Binder variants against a PTS EIIB type-1 domain-containing protein

The target is a PTS EIIB type-1 domain-containing protein, and the binder is a 73-residue minibinder.

Target sequence: MGFFDKVKTAFNRPSATEISASASDQHDGKTAELIRVCLEALGGQENIAGPVQVAMTRVRVEVLNPERINREQLKASGLLGHMVIGDTVVHLLAGDQAAELAKGLQS

Starting binder, the first template: SMSLKEVIKKVAKIFREELGLPTWLGVSLVKDYYYNAGDRERAISDAIQLFKDLKVPEKIREKIIKLLEELNN

Backbone model:
Amino acid sequence: MGFFDKVKTAFNRPSATEISASASDQHDGKTAELIRVCLEALGGQENIAGPVQVAMTRVRVEVLNPERINREQLKASGLLGHMVIGDTVVHLLAGDQAAELAKGLQS
Amino acid sequence: SMSLKEVIKKVAKIFREELGLPTWLGVSLVKDYYYNAGDRERAISDAIQLFKDLKVPEKIREKIIKLLEELNN
Repeated sequence: MGFFDKVKTAFNRPSATEISASASDQHDGKTAELIRVCLEALGGQENIAGPVQVAMTRVRVEVLNPERINREQLKASGLLGHMVIGDTVVHLLAGDQAAELAKGLQS
Repeated sequence: SMSLKEVIKKVAKIFREELGLPTWLGVSLVKDYYYNAGDRERAISDAIQLFKDLKVPEKIREKIIKLLEELNN
């Protein structure tokens, strides 16, 4: 592992991935809870307008009725951050959970 | 020739000082671009959507995109 260890800092981040695989069981449970809380805080599935868009770490959601957004619940959700723009657009900083969060919100 | 940390710092500064926006938006934008090396076209499309949502002026959009392009060198 000597020389490959030095070269593999980015690739051999399987150490973080392998640790993440162990934490993946807890991550799945935390991701499911994050999906549930965010969906509720956005006013439910019926309040989500159009496709949920996802980047590597961030989810973009547009809502139909901005009055149904529960900002306190978003703040307490475990998101790394969120921002409501123009009342109806919400950006959710979910980190490595972004793809799963987006799938959960779209369903 | 710029490192990821240098680009993050510069983009975060633009968000705070020129746009009056939270720096985490700028950080997330740079990370989305950097870590999506296999689909940089999509990463740029995501950044453009963010610029539209935030109504970022075109001159500042160009400034940020040039900084992102430093990560390709």

Structures and outcomes alike are computed here; nothing was measured, so "better" and "worse" refer to predicted binding.

Round 1. The mutation was R42F, on the binder's helix 3. In the template, R42 made only slight contact with the target, at V54. So here's the deal with the R42F variant: it was predicted to bind the target worse, and the template stayed as it was. F42 touched V54 just as lightly as the arginine had. The mutation replaced a long, positively charged side chain with an aromatic, uncharged one, but the contacts did not show why that should cost binding.

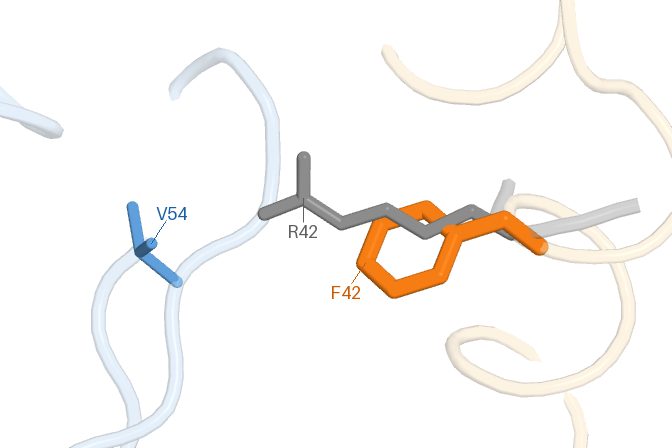
Close-up of R42F near target residue V54, with the old side chain in gray, the new one in orange and the target's residues in blue. In every panel, a dashed line is a polar contact in that particular model; the text goes by what most predictions agree on, which may be fewer bonds.

Round 2. Two mutations were made together, L21Y + L50Q. L21 sat in a loop of the binder and just grazed target M83. L50, on helix 3, lay against target R58. L21Y + L50Q was predicted to be unfavorable for binding, and the template was kept. Y21 now made fuller contact with M83, while Q50 traded the leucine's nonpolar contact for a hydrogen bond to R58. A polar side chain may be a poorer partner than leucine for the nonpolar part of R58, but the two mutations were never separated, so neither can be blamed on this evidence.

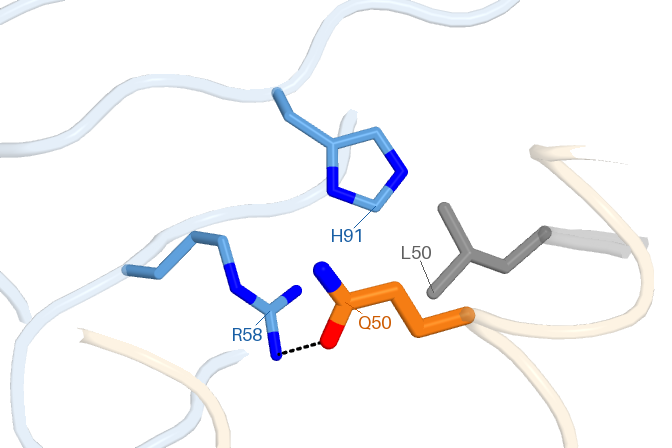
Close-up of L50Q with target residues R58 and H91.

Round 3. The mutation was D53V, on helix 3. D53 was one of the template's busiest residues: it lay against target R60, formed a salt bridge with it, and made a hydrogen bond to target H91. Swapping in D53V was predicted to leave the binder a much weaker binder of the target, so the template did not change. The model of this variant was too uncertain for its new contacts to be read. The likely reason is charge: valine has none, so it cannot pair with R60, and its side chain cannot hydrogen-bond to H91 either.

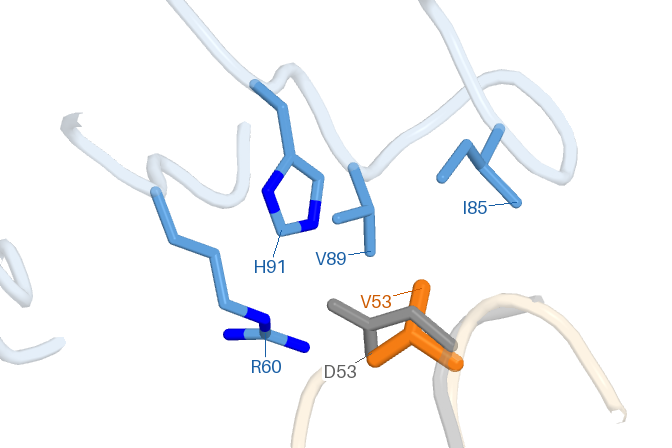
Close-up of D53V, laid onto the earlier design's pose, with target residues R60, I85, V89 and H91.

Round 4. The mutation was L54Y, one position further along helix 3. L54 made nonpolar contact with target M83 and I85. So here's the deal with the L54Y variant: the prediction had it binding the target worse, and the template was retained. Y54 kept both of those contacts and added more, touching H91 and hydrogen-bonding to it, while the neighboring D53 also came up against H91. By contacts alone this looked like a gain, so they do not explain the result. The round is a useful reminder that a longer list of contacts need not mean a better predicted interface.

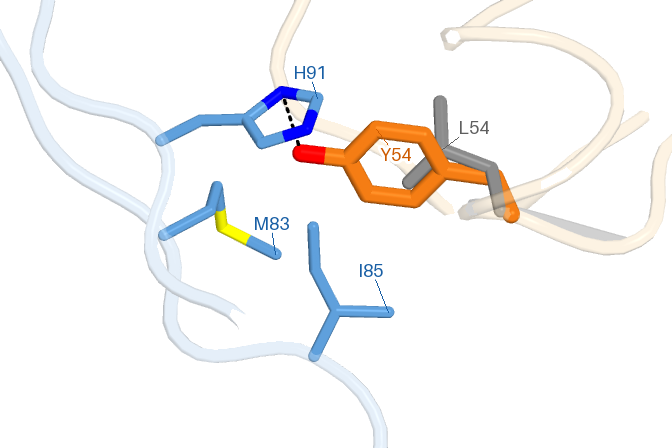
Close-up of L54Y, with the old binder laid onto the new pose, and target residues M83, I85 and H91.

Round 5. The mutation was L50F, this time changing position 50 alone. L50 still lay against target R58. L50F was predicted to be strongly unfavorable for binding, and the template stayed in place. No reliable placement of F50 came out of the modelling, so its contacts are unknown. Phenylalanine is nonpolar like leucine but larger and flat, so a plausible inference is that size or shape was the problem here, not polarity.

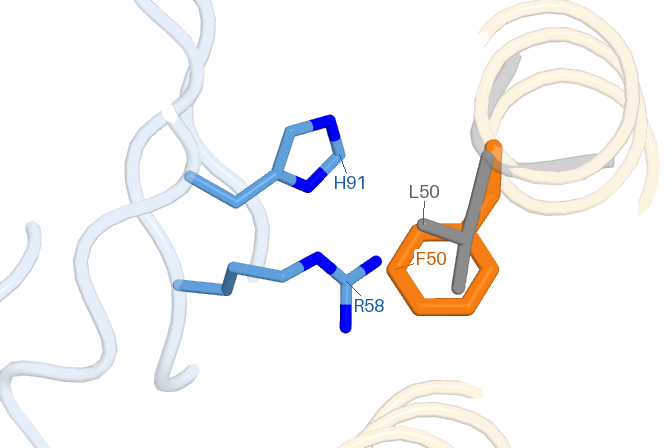
Close-up of L50F with target residues R58 and H91.

Round 6. The mutation was L50Y, at the same position and from the same template, where L50 covered part of target R58. Swapping in L50Y was predicted to leave the binder a far weaker binder of the target, so it was not carried forward. Again the model was too unsure to say what the new side chain touched. Tyrosine shares phenylalanine's ring and adds a hydroxyl, and that polar group did not rescue the position. Both results would fit a site with little room for an aromatic ring.

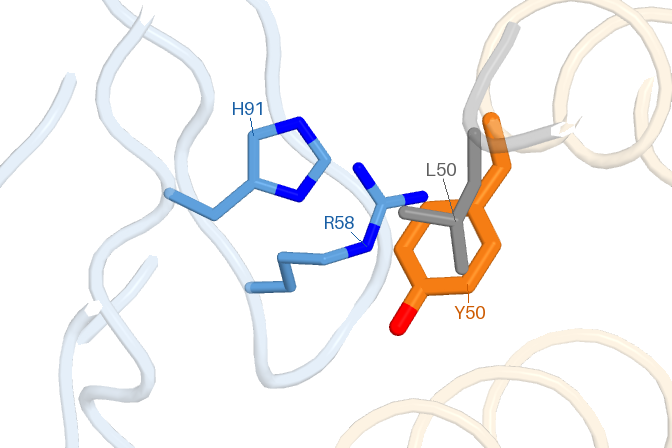
Close-up of L50Y with target residues R58 and H91.

Round 7. The mutation was D46N, on helix 3. D46 lay at the edge of the interface, in light contact with target V54 and A55. So here's the deal with the D46N variant: it was predicted to bind the target far better, and it became the new template. N46 made a hydrogen bond to the backbone of V54 and sat more firmly against A55. Elsewhere, W24 gained contact with R58 and H91, and S28 gained contact with R58, while D32 lost its salt bridge with R58. Asparagine is nearly the same size as aspartate but uncharged, so the likely inference is that a neutral, polar side chain suits this stretch of target backbone better than a negative one.

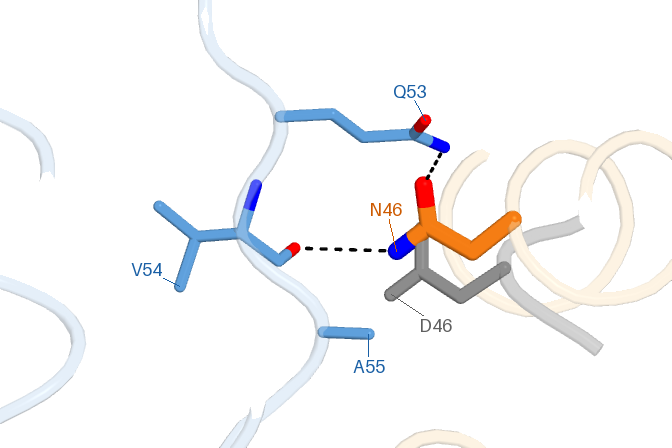
Close-up of D46N with target residues Q53, V54 and A55.

Round 8. The mutation was D32Y, on helix 2 of the new template. D32 lay against target A55 and M56 and made a hydrogen bond to the backbone of M56. D32Y was predicted to be highly unfavorable for binding, and the D46N template was kept. Y32 still covered A55 and M56, but the hydrogen bond to M56 was gone. So were the hydrogen bonds that R42 and N46 had made to the backbone of V54. A likely reason is that the bulkier tyrosine kept the surface contact but lost the polar one, and disturbed its neighbors as well.

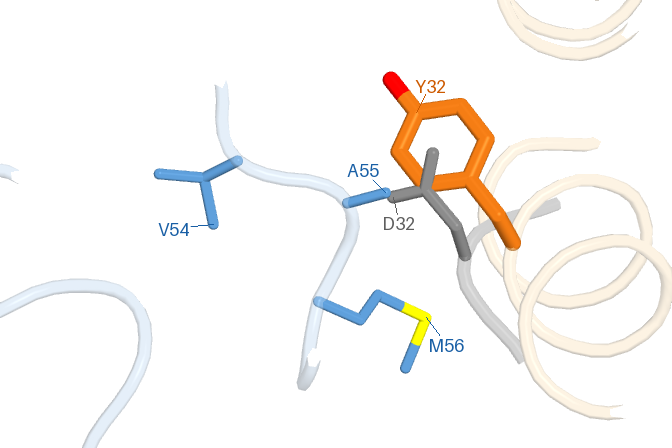
Close-up of D32Y with target residues V54, A55 and M56.

Round 9. The mutation was L50V, on helix 3, where L50 continued to lie against target R58. Swapping in L50V was predicted to leave the binder a much weaker binder of the target, and the template was unchanged. The binder shifted on the target, and V50 had only faint contact with R58 and H91. Valine is nonpolar but smaller than leucine, so it probably covered too little of R58. With the two aromatic variants also poor, leucine's size looked close to what this spot accepts.

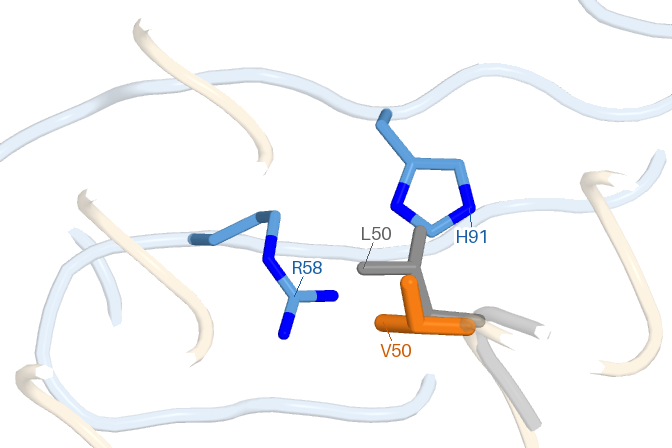
Close-up of L50V, with the old binder laid onto the new pose, and target residues R58 and H91.

Round 10. Two mutations were made together, N46D + N72D. N46 held the hydrogen bond to the backbone of target V54 and sat against A55. N72, in a loop near the end of the binder, had no steady contact with the target. So here's the deal with the N46D + N72D variant: it was predicted to bind the target far worse, and the template stood. D46 fell back to light contact with V54 and A55, its hydrogen bond gone, and S28 lost its contact with R58. This agrees with round 7, where the opposite change at position 46 was made alone, but the share due to N72D is unknown.

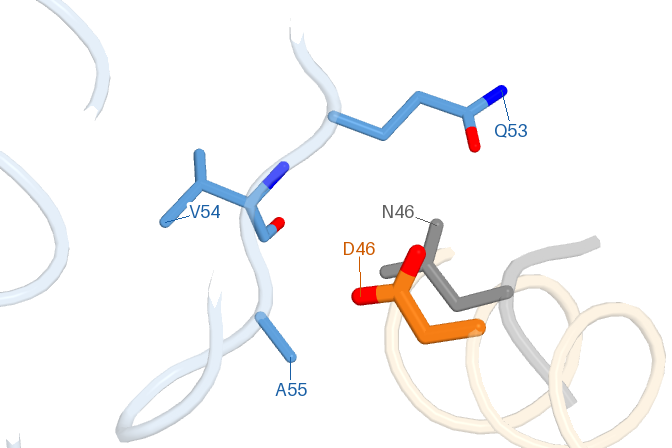
Close-up of N46D with target residues Q53, V54 and A55.

Round 11. The mutation was L54K, on helix 3. In this template L54 made nonpolar contact with target I85. L54K was predicted to be very unfavorable for binding, and the template was kept. The model gave no dependable position for K54. The likely reason is polarity: a charged lysine is a poor match for a nonpolar isoleucine.

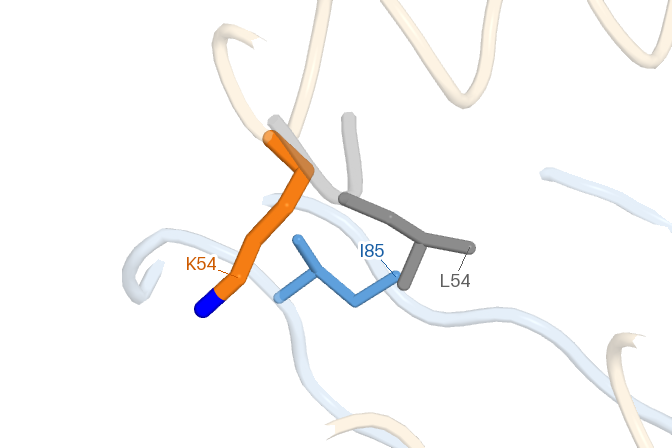
Close-up of L54K with target residue I85.

Round 12. The mutation was D32T, on helix 2. D32 lay against target A55 and M56 and hydrogen-bonded to the backbone of M56. Swapping in D32T was predicted to leave the binder a weaker binder of the target, so the template remained. The binder shifted, and T32 now touched A55 and hydrogen-bonded to its backbone, with M56 no longer contacted. W24 and S28 lost their contacts with R58, and R42 lost its hydrogen bond to the backbone of V54. Threonine is polar but smaller than aspartate and uncharged, and it apparently could not fill the same role.

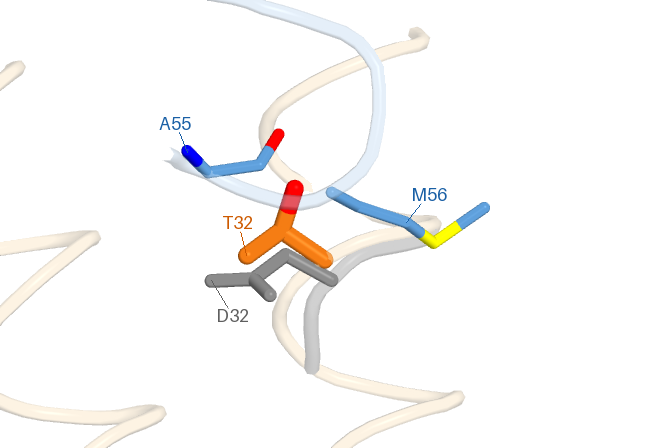
Close-up of D32T, with the old binder laid onto the new pose, and target residues A55 and M56.

Round 13. The mutation was D53L, on helix 3. D53 held its salt bridge with target R60 and its hydrogen bond to H91. So here's the deal with the D53L variant: the prediction was far worse binding to the target, and the template was not replaced. The new side chain could not be placed with confidence. Like valine in round 3, leucine has no charge to offer R60, and the larger nonpolar side chain did no good.

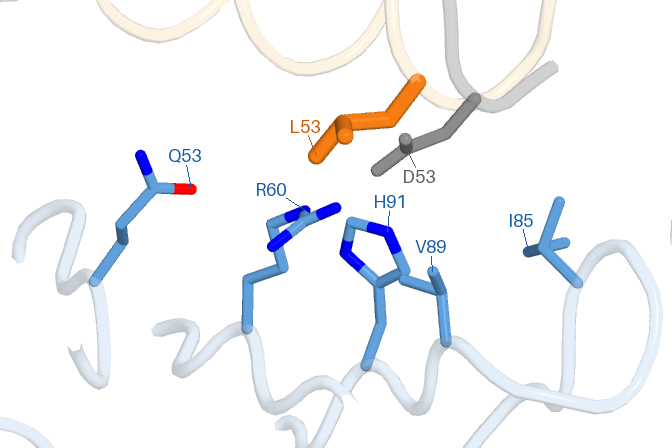
Close-up of D53L with target residues Q53, R60, I85, V89 and H91.

Round 14. The mutation was L25S, on helix 2. L25 made nonpolar contact with target H91. L25S was predicted to be strongly unfavorable for binding, and the template held. S25 made hydrogen bonds to R58 through both its backbone and its side chain, S28 gained one to T57, and D32 gained them to T57 and its backbone. Against that, P22 lost M83, and W24 lost R58 and H91. The likely inference is that the small, polar serine could not replace leucine's nonpolar bulk, and the added hydrogen bonds did not make up for it.

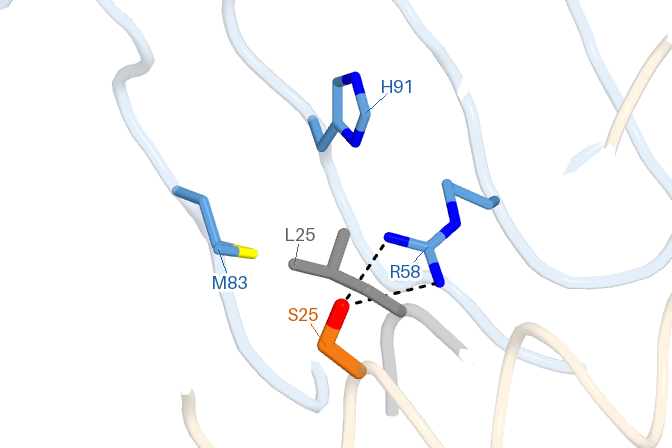
Close-up of L25S with target residues R58, M83 and H91.

Round 15. Two mutations were made together, A37G + L68M. A37 was in a loop and L68 on helix 4, and neither had steady contact with the target. Swapping in A37G + L68M was predicted to leave the binder a stronger binder of the target, and the pair joined D46N in the new template. Neither G37 nor M68 touched the target steadily, so the contacts do not explain the gain. Any effect was probably indirect, and it cannot be assigned to one mutation or the other.

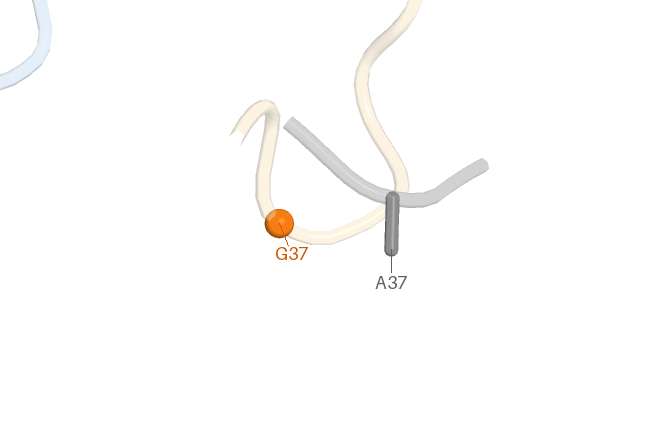
Close-up of A37G, with no target residue close enough to be drawn.

Round 16. The mutation was L29Y, on helix 2. L29 made only marginal contact with target R58. So here's the deal with the L29Y variant: it was predicted to bind the target far worse, and the template was kept. Y29 had no steady contact with the target at all. Tyrosine is larger and more polar than leucine, so it may have fitted poorly where L29 had been, though the contacts alone do not account for so large a drop.

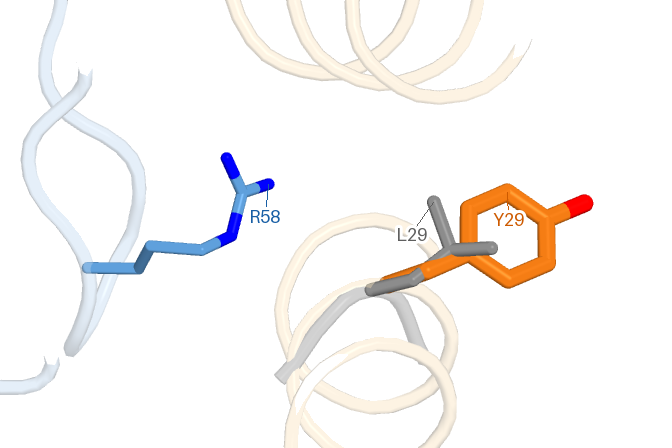
Close-up of L29Y with target residue R58.

The best design overall was the round 15 template, which carries D46N + A37G + L68M and is predicted to bind far better than the starting binder.

Final binder sequence: SMSLKEVIKKVAKIFREELGLPTWLGVSLVKDYYYNGGDRERAISNAIQLFKDLKVPEKIREKIIKLMEELNN

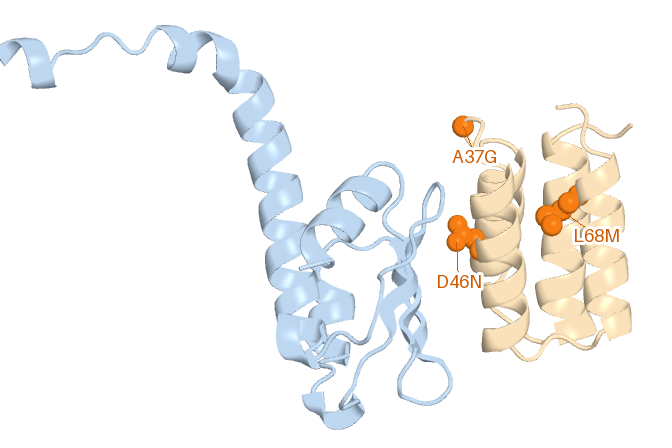
The whole final complex, with the target in pale blue, the binder in pale orange and the side chains that differ from the start as orange spheres.

What this target wants from a binder

The predictions favor a negative charge at position 53, facing target R60 and H91; both nonpolar replacements fared far worse. They favor aspartate at 32, against A55 and M56, where neither tyrosine nor threonine served as well. At 46 they favor a neutral, polar asparagine that can hydrogen-bond to the backbone of V54.

The nonpolar positions looked just as demanding. Leucine at 50 suits R58: phenylalanine, tyrosine and valine were all far worse alone, and glutamine was worse alongside L21Y. Leucine at 54 suits I85, with tyrosine worse and lysine far worse. Leucine is also favored at 25, near H91, over serine, and at 29 over tyrosine. W24 and P22, which cover the patch around M83, were never mutated, so keeping them is sensible but untested.

The predictions advise against removing the charge at 53, restoring one at 46, or putting aromatic rings at 50. They also warn against judging a mutation by its new contacts alone, since L54Y and L25S both gained some and still lost ground. Positions away from the target can matter too, as A37G + L68M suggests, though which of the two helped remains open.